# Side-chain recognition between a minibinder and a plant ENTH domain

A tryptophan, accompanied by tyrosines, phenylalanines and a second tryptophan, marked the site studied here on the ENTH domain of the putative clathrin assembly protein At1g03050 from Arabidopsis thaliana.

Target sequence: GRSASLSELDVAIVKATRHEEFPAEEKYIREILSLTSYSRSYINACVSTLSRRLNKTKCWTVALKTLILIQRLLGEGDQAYEQEIFFATRRGTRLLNMSDFRDVSRSNSWDYSAFVRTYALYLDERLDFRMQARHGK

Starting minibinder, 71 residues: MSKKERKEKIEWAIKELKKLSKLLKGDPGFSEENKEEFFFLFLKHVERYKKINLTEKSKEILRKKYKEFLE

Structure prediction before any mutation:
Amino acid sequence: GRSASLSELDVAIVKATRHEEFPAEEKYIREILSLTSYSRSYINACVSTLSRRLNKTKCWTVALKTLILIQRLLGEGDQAYEQEIFFATRRGTRLLNMSDFRDVSRSNSWDYSAFVRTYALYLDERLDFRMQARHGK
Amino acid sequence: MSKKERKEKIEWAIKELKKLSKLLKGDPGFSEENKEEFFFLFLKHVERYKKINLTEKSKEILRKKYKEFLE
């Protein structure tokens, strides 16, 4: 039922964004896309889970993989993803607004926190551009 | 900055690029355009956070490694 499908969605998101330093398995990406094709309600649930994941994580790997997943959803997912992610960033849960993100686990390595923040900003700027390009349609 | 210090920063950048490339390897949804934009963002961050101006030769070295790591 609906409850079981939403649980499957949350599990797939977690498995696609584990802290391991290798890419998400394609099967989890495809499952997320499949489950969220049912309705906008599933897209809303997905975006909500992604937001909680980004807001709670202190790990740059989890943060970056979640942003990569968001990029996949914007590119391959339902057209409604653009509006939902745009809204979540600006009027909702801050999603792509990662200005406060800090991973302090590595003192002598490249600043992954800065890279995560910049990549999130890049995705938001690209999304904003795409939304404005459709303004006159 | 000395020539040795510049070389050390480039070697460090190669190691970090390898780590980031692992997350992109084999991802069919990450288009060639997006891979290029990711690489451009990486170069900007190396210059900013290592306080180095990458020469075109250094950028080409890093680009060649990026392609290797994504293969």
């Amino acid at each position: 039922g609906r409850s079981a499908s939403l649980s499957e969605l949350d599990v797939a998101i977690v498995k696609a964004t584990r802290h391991e330093e290798f890419p998400a398995e394609e099967k989890y990406i495809r499952e997320i896309l499949s489950l969220t094709s049912y309705s906008r309600s599933y897209i809303n649930a997905c975006v909500s889970t992604l937001s909680r994941r980004l807001n709670k994580t202190k790990c740059w790997t989890v943060a970056l993989k979640t942003l990569i997943l968001i990029q996949r959803l914007l590119g391959e997912g339902d057209q409604a993803y653009e509006q939902e992610i745009f809204f979540a960033t600006r009027r909702g849960t801050r999603l792509l607004n990662m200005s406060d993100f800090r991973d302090v686990s590595r003192s002598n390595s490249w600043d992954y926190s800065a890279f995560v923040r910049t990549y999130a900003l890049y995705l938001d700027e690209r999304l904003d551009f795409r939304m404005q390009a459709r303004h006159g349609k | 900055m000395s020539k040795k210090e510049r070389k050390e920063k480039i070697e460090w950048a190669i190691k970090e690029l390898k780590k980031l490339s692992k997350l992109l390897k084999g991802d069919p949804g990450f288009s060639e355009e997006n891979k290029e934009e990711f690489f451009f963002l990486f170069l900007k961050h190396v210059e900013r956070y290592k306080k180095i101006n990458l020469t075109e030769k250094s950028k080409e070295i890093l680009r060649k490694k990026y392609k290797e790591f994504l293969e």

The binder's first helix lay against target W60, Y112 and F115, the following loop reached target Q71 and R72, and the second helix ran along the target from A114 to Y122. All structures and effects on binding were computed predictions, not measurements. Each round made substitutions in the best binder so far, called the reference.

Round 1. K19→R changed a first-helix lysine resting on target Y112, and F40→Q a second-helix residue with no lasting target contact. The prediction was a better binder, which became the reference. R19 kept Y112, reached target W60 and formed a salt bridge with target E21. Its flat, charged guanidinium group plausibly suited these aromatic and acidic neighbours, although Q40, still out of contact, may have contributed.

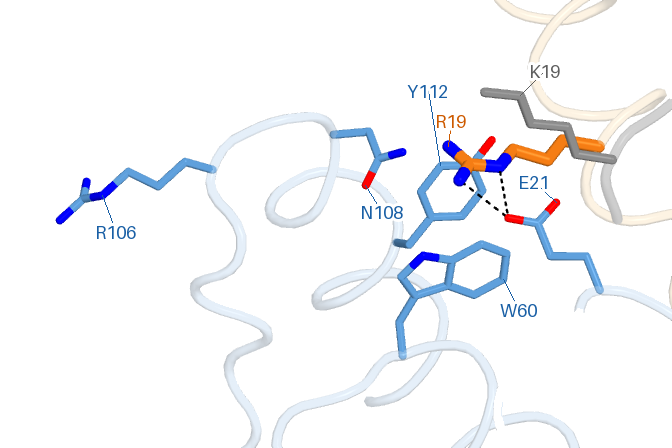
K19→R beside target E21, W60 and Y112, with the old side chain gray, the new one orange and target residues blue. Dashes in these pictures mark polar contacts in a single prediction; the discussion ignores those that don't recur across predictions.

Round 2. Y49→K replaced a second-helix tyrosine that hydrogen-bonded to target W110 and D111 and touched A114. The variant gained predicted affinity and was carried forward. K49 touched only D111, while binder F38 met target Y119 and binder H45 bonded to W110. A positive charge near D111 may have helped, as may those adjustments.

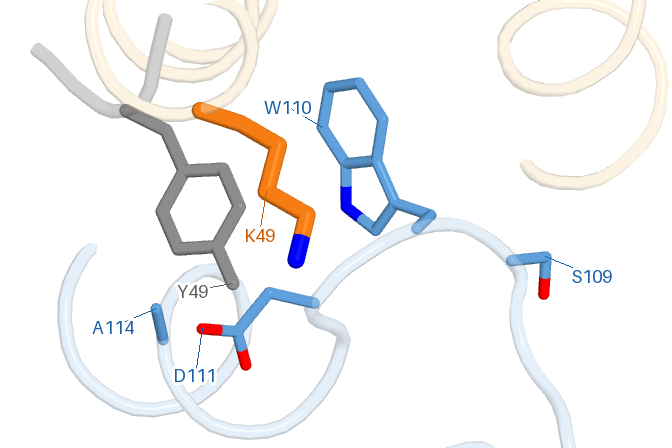
Y49→K with target W110, D111 and A114.

Round 3. In the second helix, E37→D shortened a residue lying on target Y122, and H45→F replaced a histidine that bonded to target W110 and touched A114 and F115. The pair left the binder predicted to be weaker, and was dropped. D37 gained a hydrogen bond to Y122, while F45 kept the packing but lost the bond to W110. The contacts did not establish which substitution was responsible.

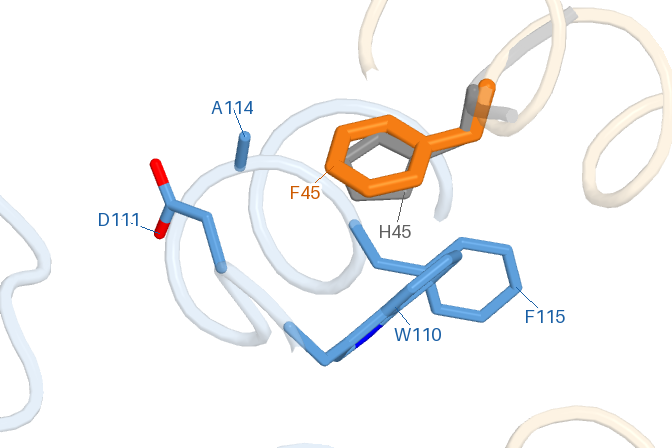
H45→F with target W110, D111, A114 and F115.

Round 4. L41→A trimmed a second-helix leucine touching target Y119 and Y122, while H45→F again removed the histidine bonded to target W110. Predicted binding was on par with the reference, which stayed. A41 still reached both tyrosines and F45 added target D111 and T118, so enough packing apparently survived.

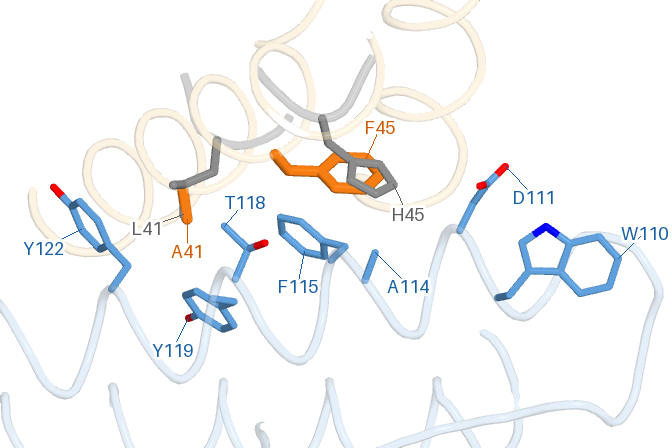
H45→F and L41→A with target F115, T118, Y119 and Y122.

Round 5. E37→D, beside target Y122, was paired with K49→Y, which replaced the lysine on target D111. A better binder was predicted, and both substitutions were kept. D37 hydrogen-bonded to Y122, whereas Y49 only grazed target W110. This design differed from the lower-ranked one of round 1 solely at position 37, suggesting that the shorter acid was better placed, at least alongside binder H45.

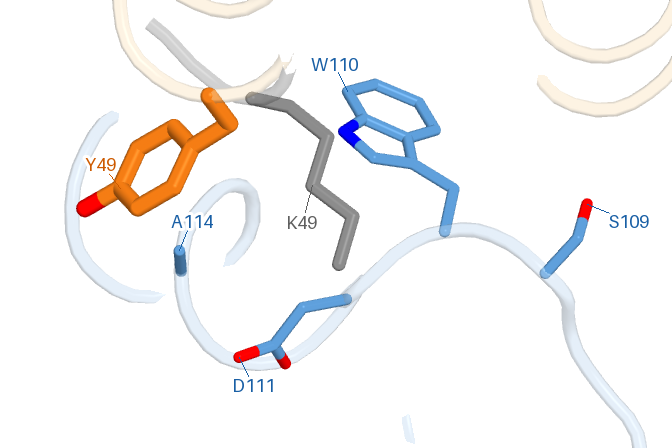
K49→Y with target W110, D111 and A114.

Round 6. W12→V removed a first-helix ring from target W110, and F30→H altered a loop residue resting on target Q71. Predicted affinity was level, and the reference stood. Neither new side chain held a steady contact, so the old contacts were probably dispensable or offset elsewhere, as by a new bond from binder N34 to target R126.

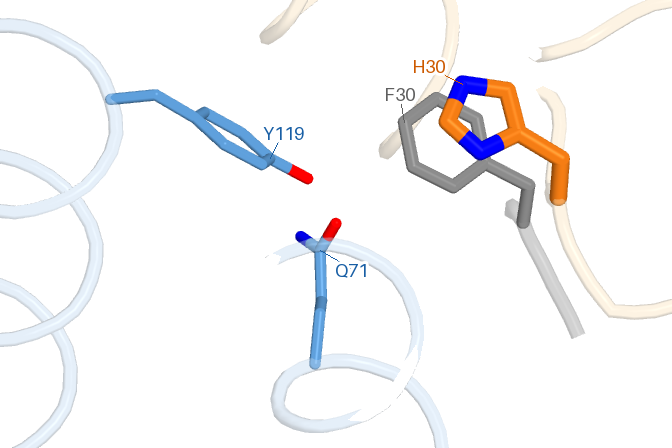
F30→H with target Q71 and Y119.

Round 7. W12→L replaced the same ring on target W110, and G29→M added a side chain where the loop skimmed target Q71, R72 and E76. These left an equally good binder in the model and were not retained. L12 made no stable contact, while M29 lay against R72 and E76. The changes may have cancelled, or both mattered little.

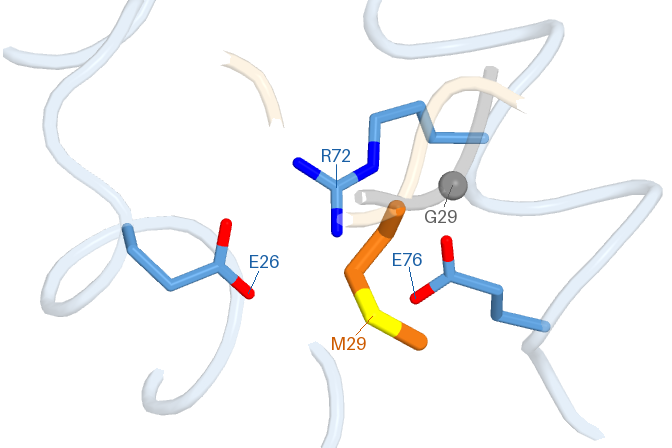
G29→M with target E26, R72 and E76.

Round 8. N34→A removed a second-helix amide bonded to target Q71, and Y49→R replaced the tyrosine grazing target W110. Computed binding matched that of the reference, which remained. A34 had little contact, and R49 hydrogen-bonded to the backbone of target N108, perhaps trading one polar contact for another.

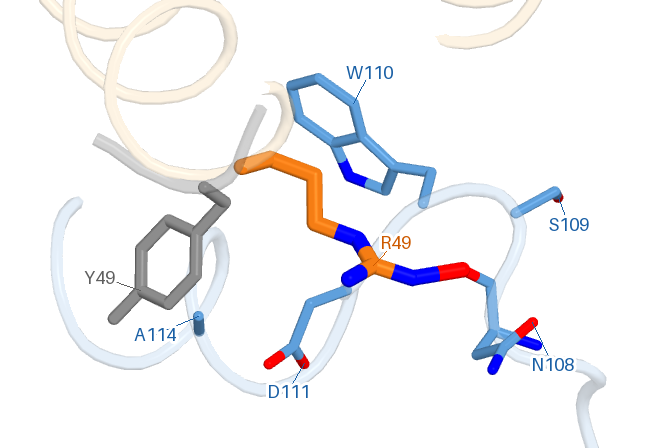
Y49→R with target N108, W110 and D111.

Round 9. K22→W replaced a first-helix lysine lightly touching target E21, F22 and P23, and Y49→W enlarged the ring near target W110. The prediction was a worse binder, and neither was kept. W22 bonded to the E21 backbone and lay on F22 and P23, while W49 met target A114. Binder L20 and L23, however, lost target W60 and L64 respectively, so the bulky rings may have unseated the first helix.

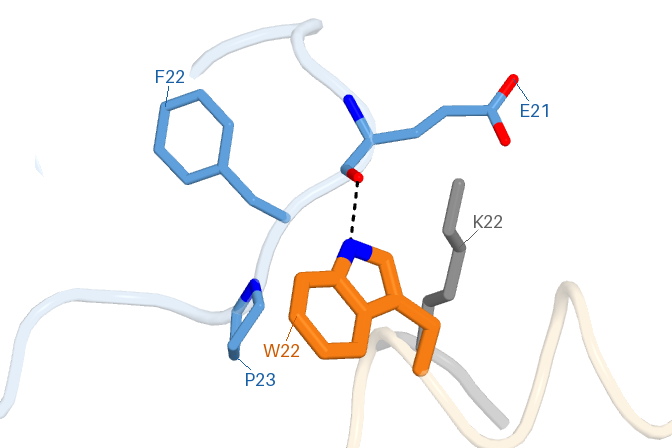
K22→W with target E21, F22 and P23.

Round 10. E16→L replaced a first-helix glutamate that bonded to target S109 and Y112 and touched W110, while G29→Y filled out the loop near target Q71, R72 and E76. The variant showed a large gain in predicted affinity and became the reference. L16 rested on Y112, and Y29 bonded to Q71 and lay against R72. Removing an acid from an aromatic patch near target D111 could have helped, as could the added ring; this round did not separate them.

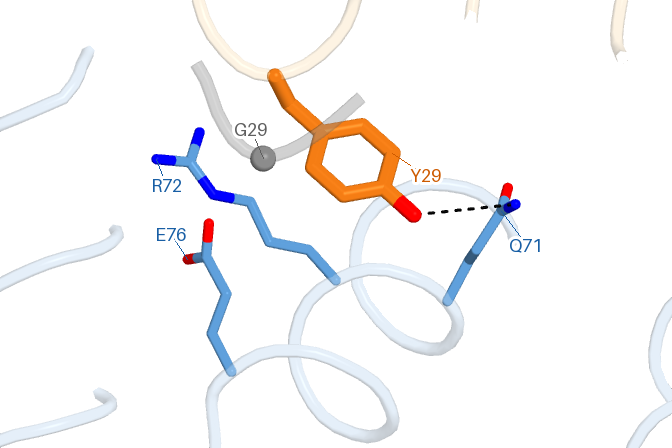
G29→Y with target Q71, R72 and E76.

Round 11. Y29→G withdrew that ring from target Q71 and R72, and H45→F replaced a histidine now touching target A114 and F115 and bonded to T118. The binder was predicted to be equally good, and the reference was unchanged. The G29 backbone bonded to R72, and F45 preserved the packing. This pointed to position 16 as the likelier source of the preceding gain.

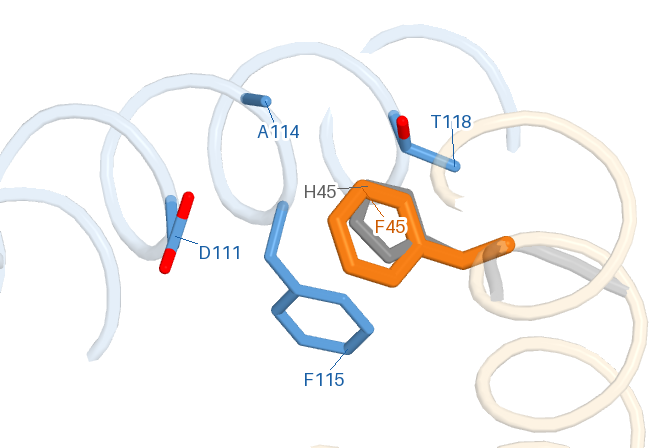
H45→F with target A114, F115 and T118.

Round 12. L16→T changed the leucine on target Y112, and H45→F the histidine bonded to target T118. Modelled binding was comparable to the reference, so neither was adopted. T16 still touched Y112, and F45 covered target A114, F115 and T118. Lack of charge at position 16 may therefore have counted for more than leucine's shape.

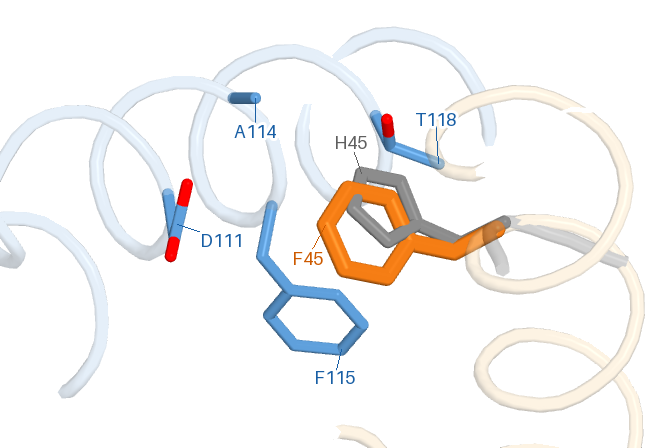
H45→F near target D111, A114, F115 and T118.

Round 13. W12→R replaced a tryptophan now bonded to target D111, and R19→Y removed the arginine that paired with target E21 and lay on W60 and Y112. A far worse binder was predicted, and the variant was discarded. R12 formed a salt bridge with D111, while Y19 kept all three neighbours but lost the ion pair. That loss, a poorly fitting ring or the new charge at position 12 could each have been costly.

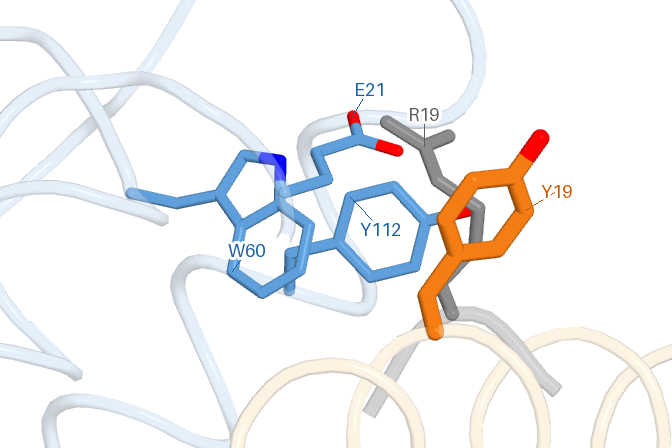
R19→Y with target E21, W60 and Y112.

Round 14. L24→I altered a first-helix residue brushing target P23 and I68, and Y29→G again took the ring from target Q71 and R72. Predicted affinity was about equal, and the reference held. Both new residues made only glancing contact, and binder D37 gained a salt bridge with target R126. The loop tyrosine again appeared optional.

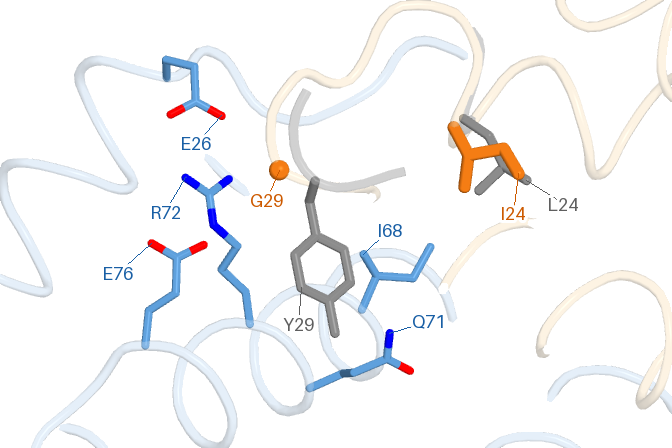
Y29→G and L24→I with target E26, I68, Q71 and R72.

Round 15. H45→F was made alone, at the histidine lying on target A114 and F115 and bonded to T118. It left an equally good binder by prediction and was not kept. F45 touched the same residues without the hydrogen bond, suggesting that a ring's packing sufficed. The loss in round 3 thus seemed specific to that combination or background.

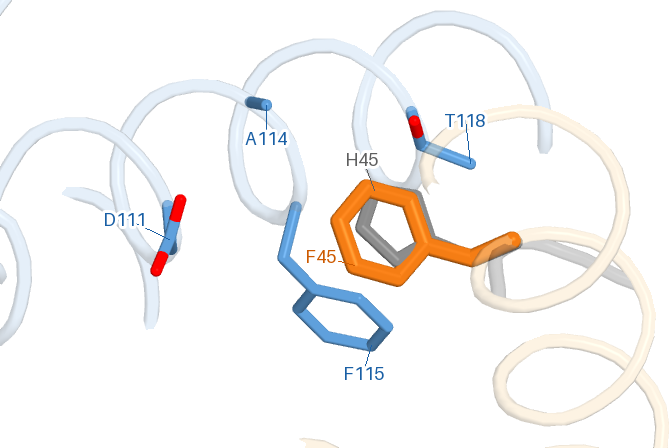
H45→F beside target A114, F115 and T118.

Round 16. D27→L removed a loop aspartate that paired with target R72, touched P23 and sat near the like-charged E26, while H45→M replaced the ring on target A114, F115 and T118. Predicted binding was far worse than that of the reference, which stayed. L27 had no steady partner, and both M45 and binder L41 lost T118. The missing loop anchor, the missing ring or both probably accounted for the fall, although the salt bridge had also lapsed in round 15 without penalty.

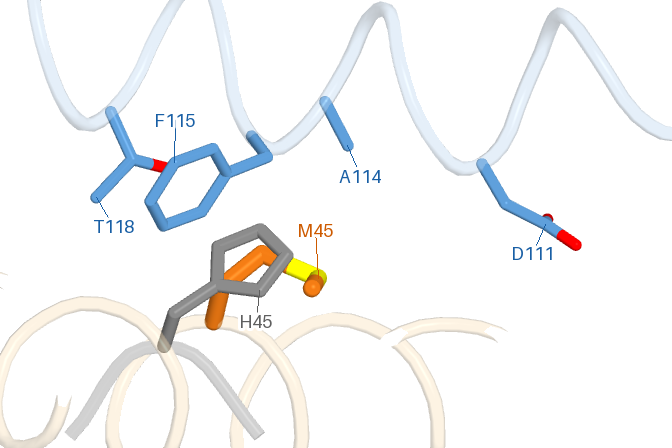
H45→M with target A114, F115 and T118.

Round 17. R19→L replaced the arginine engaging target E21, W60 and Y112, and K25→L a loop lysine at the edge of target P23. No change in binding was predicted, and the reference remained. L19 kept only Y112, and L25 stayed peripheral. The arginine's salt bridge thus seemed dispensable here, making its loss alone an unlikely explanation for round 13.

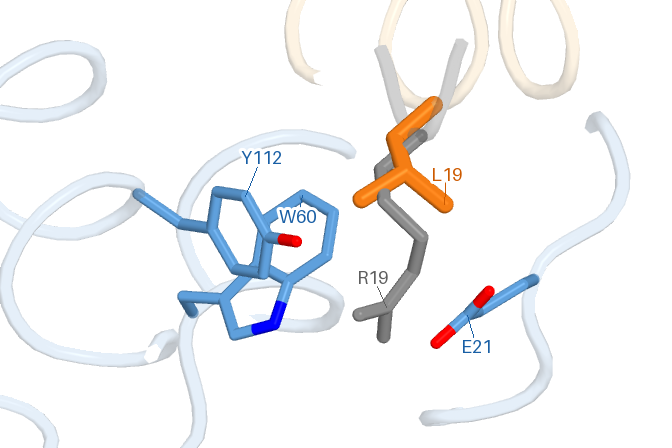
R19→L with target E21, W60 and Y112.

The best design was that of round 10, predicted to bind far better than the start. It carried E16→L, K19→R, G29→Y, E37→D and F40→Q.

Final sequence: MSKKERKEKIEWAIKLLKRLSKLLKGDPYFSEENKEDFFQLFLKHVERYKKINLTEKSKEILRKKYKEFLE

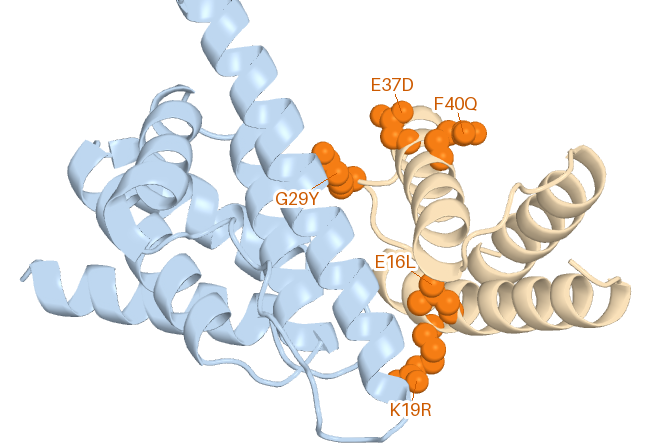
The final complex, with the target pale blue, the binder pale orange and side chains differing from the start as orange spheres.

The predictions favored a largely nonpolar centre with polar edges. Binder L16, R19, L20 and L23 covered target W60, L64, Y112 and F115, while binder F38, L41 and H45 covered target A114, F115, T118, Y119 and Y122. The highest-ranked designs had uncharged leucine or threonine at binder position 16, arginine or leucine at 19, histidine or phenylalanine at 45, and aspartate at both 27, near target R72, and 37. Binder positions 29 and 49 tolerated several side chains.

The predictions disfavored arginine at 12 with tyrosine at 19, and leucine at 27 with methionine at 45, most strongly. Tryptophans at both 22 and 49 also fared poorly, as did D37 with F45 in an early background. Each of these warnings applied to a pair, since no variant pinned the loss on one member.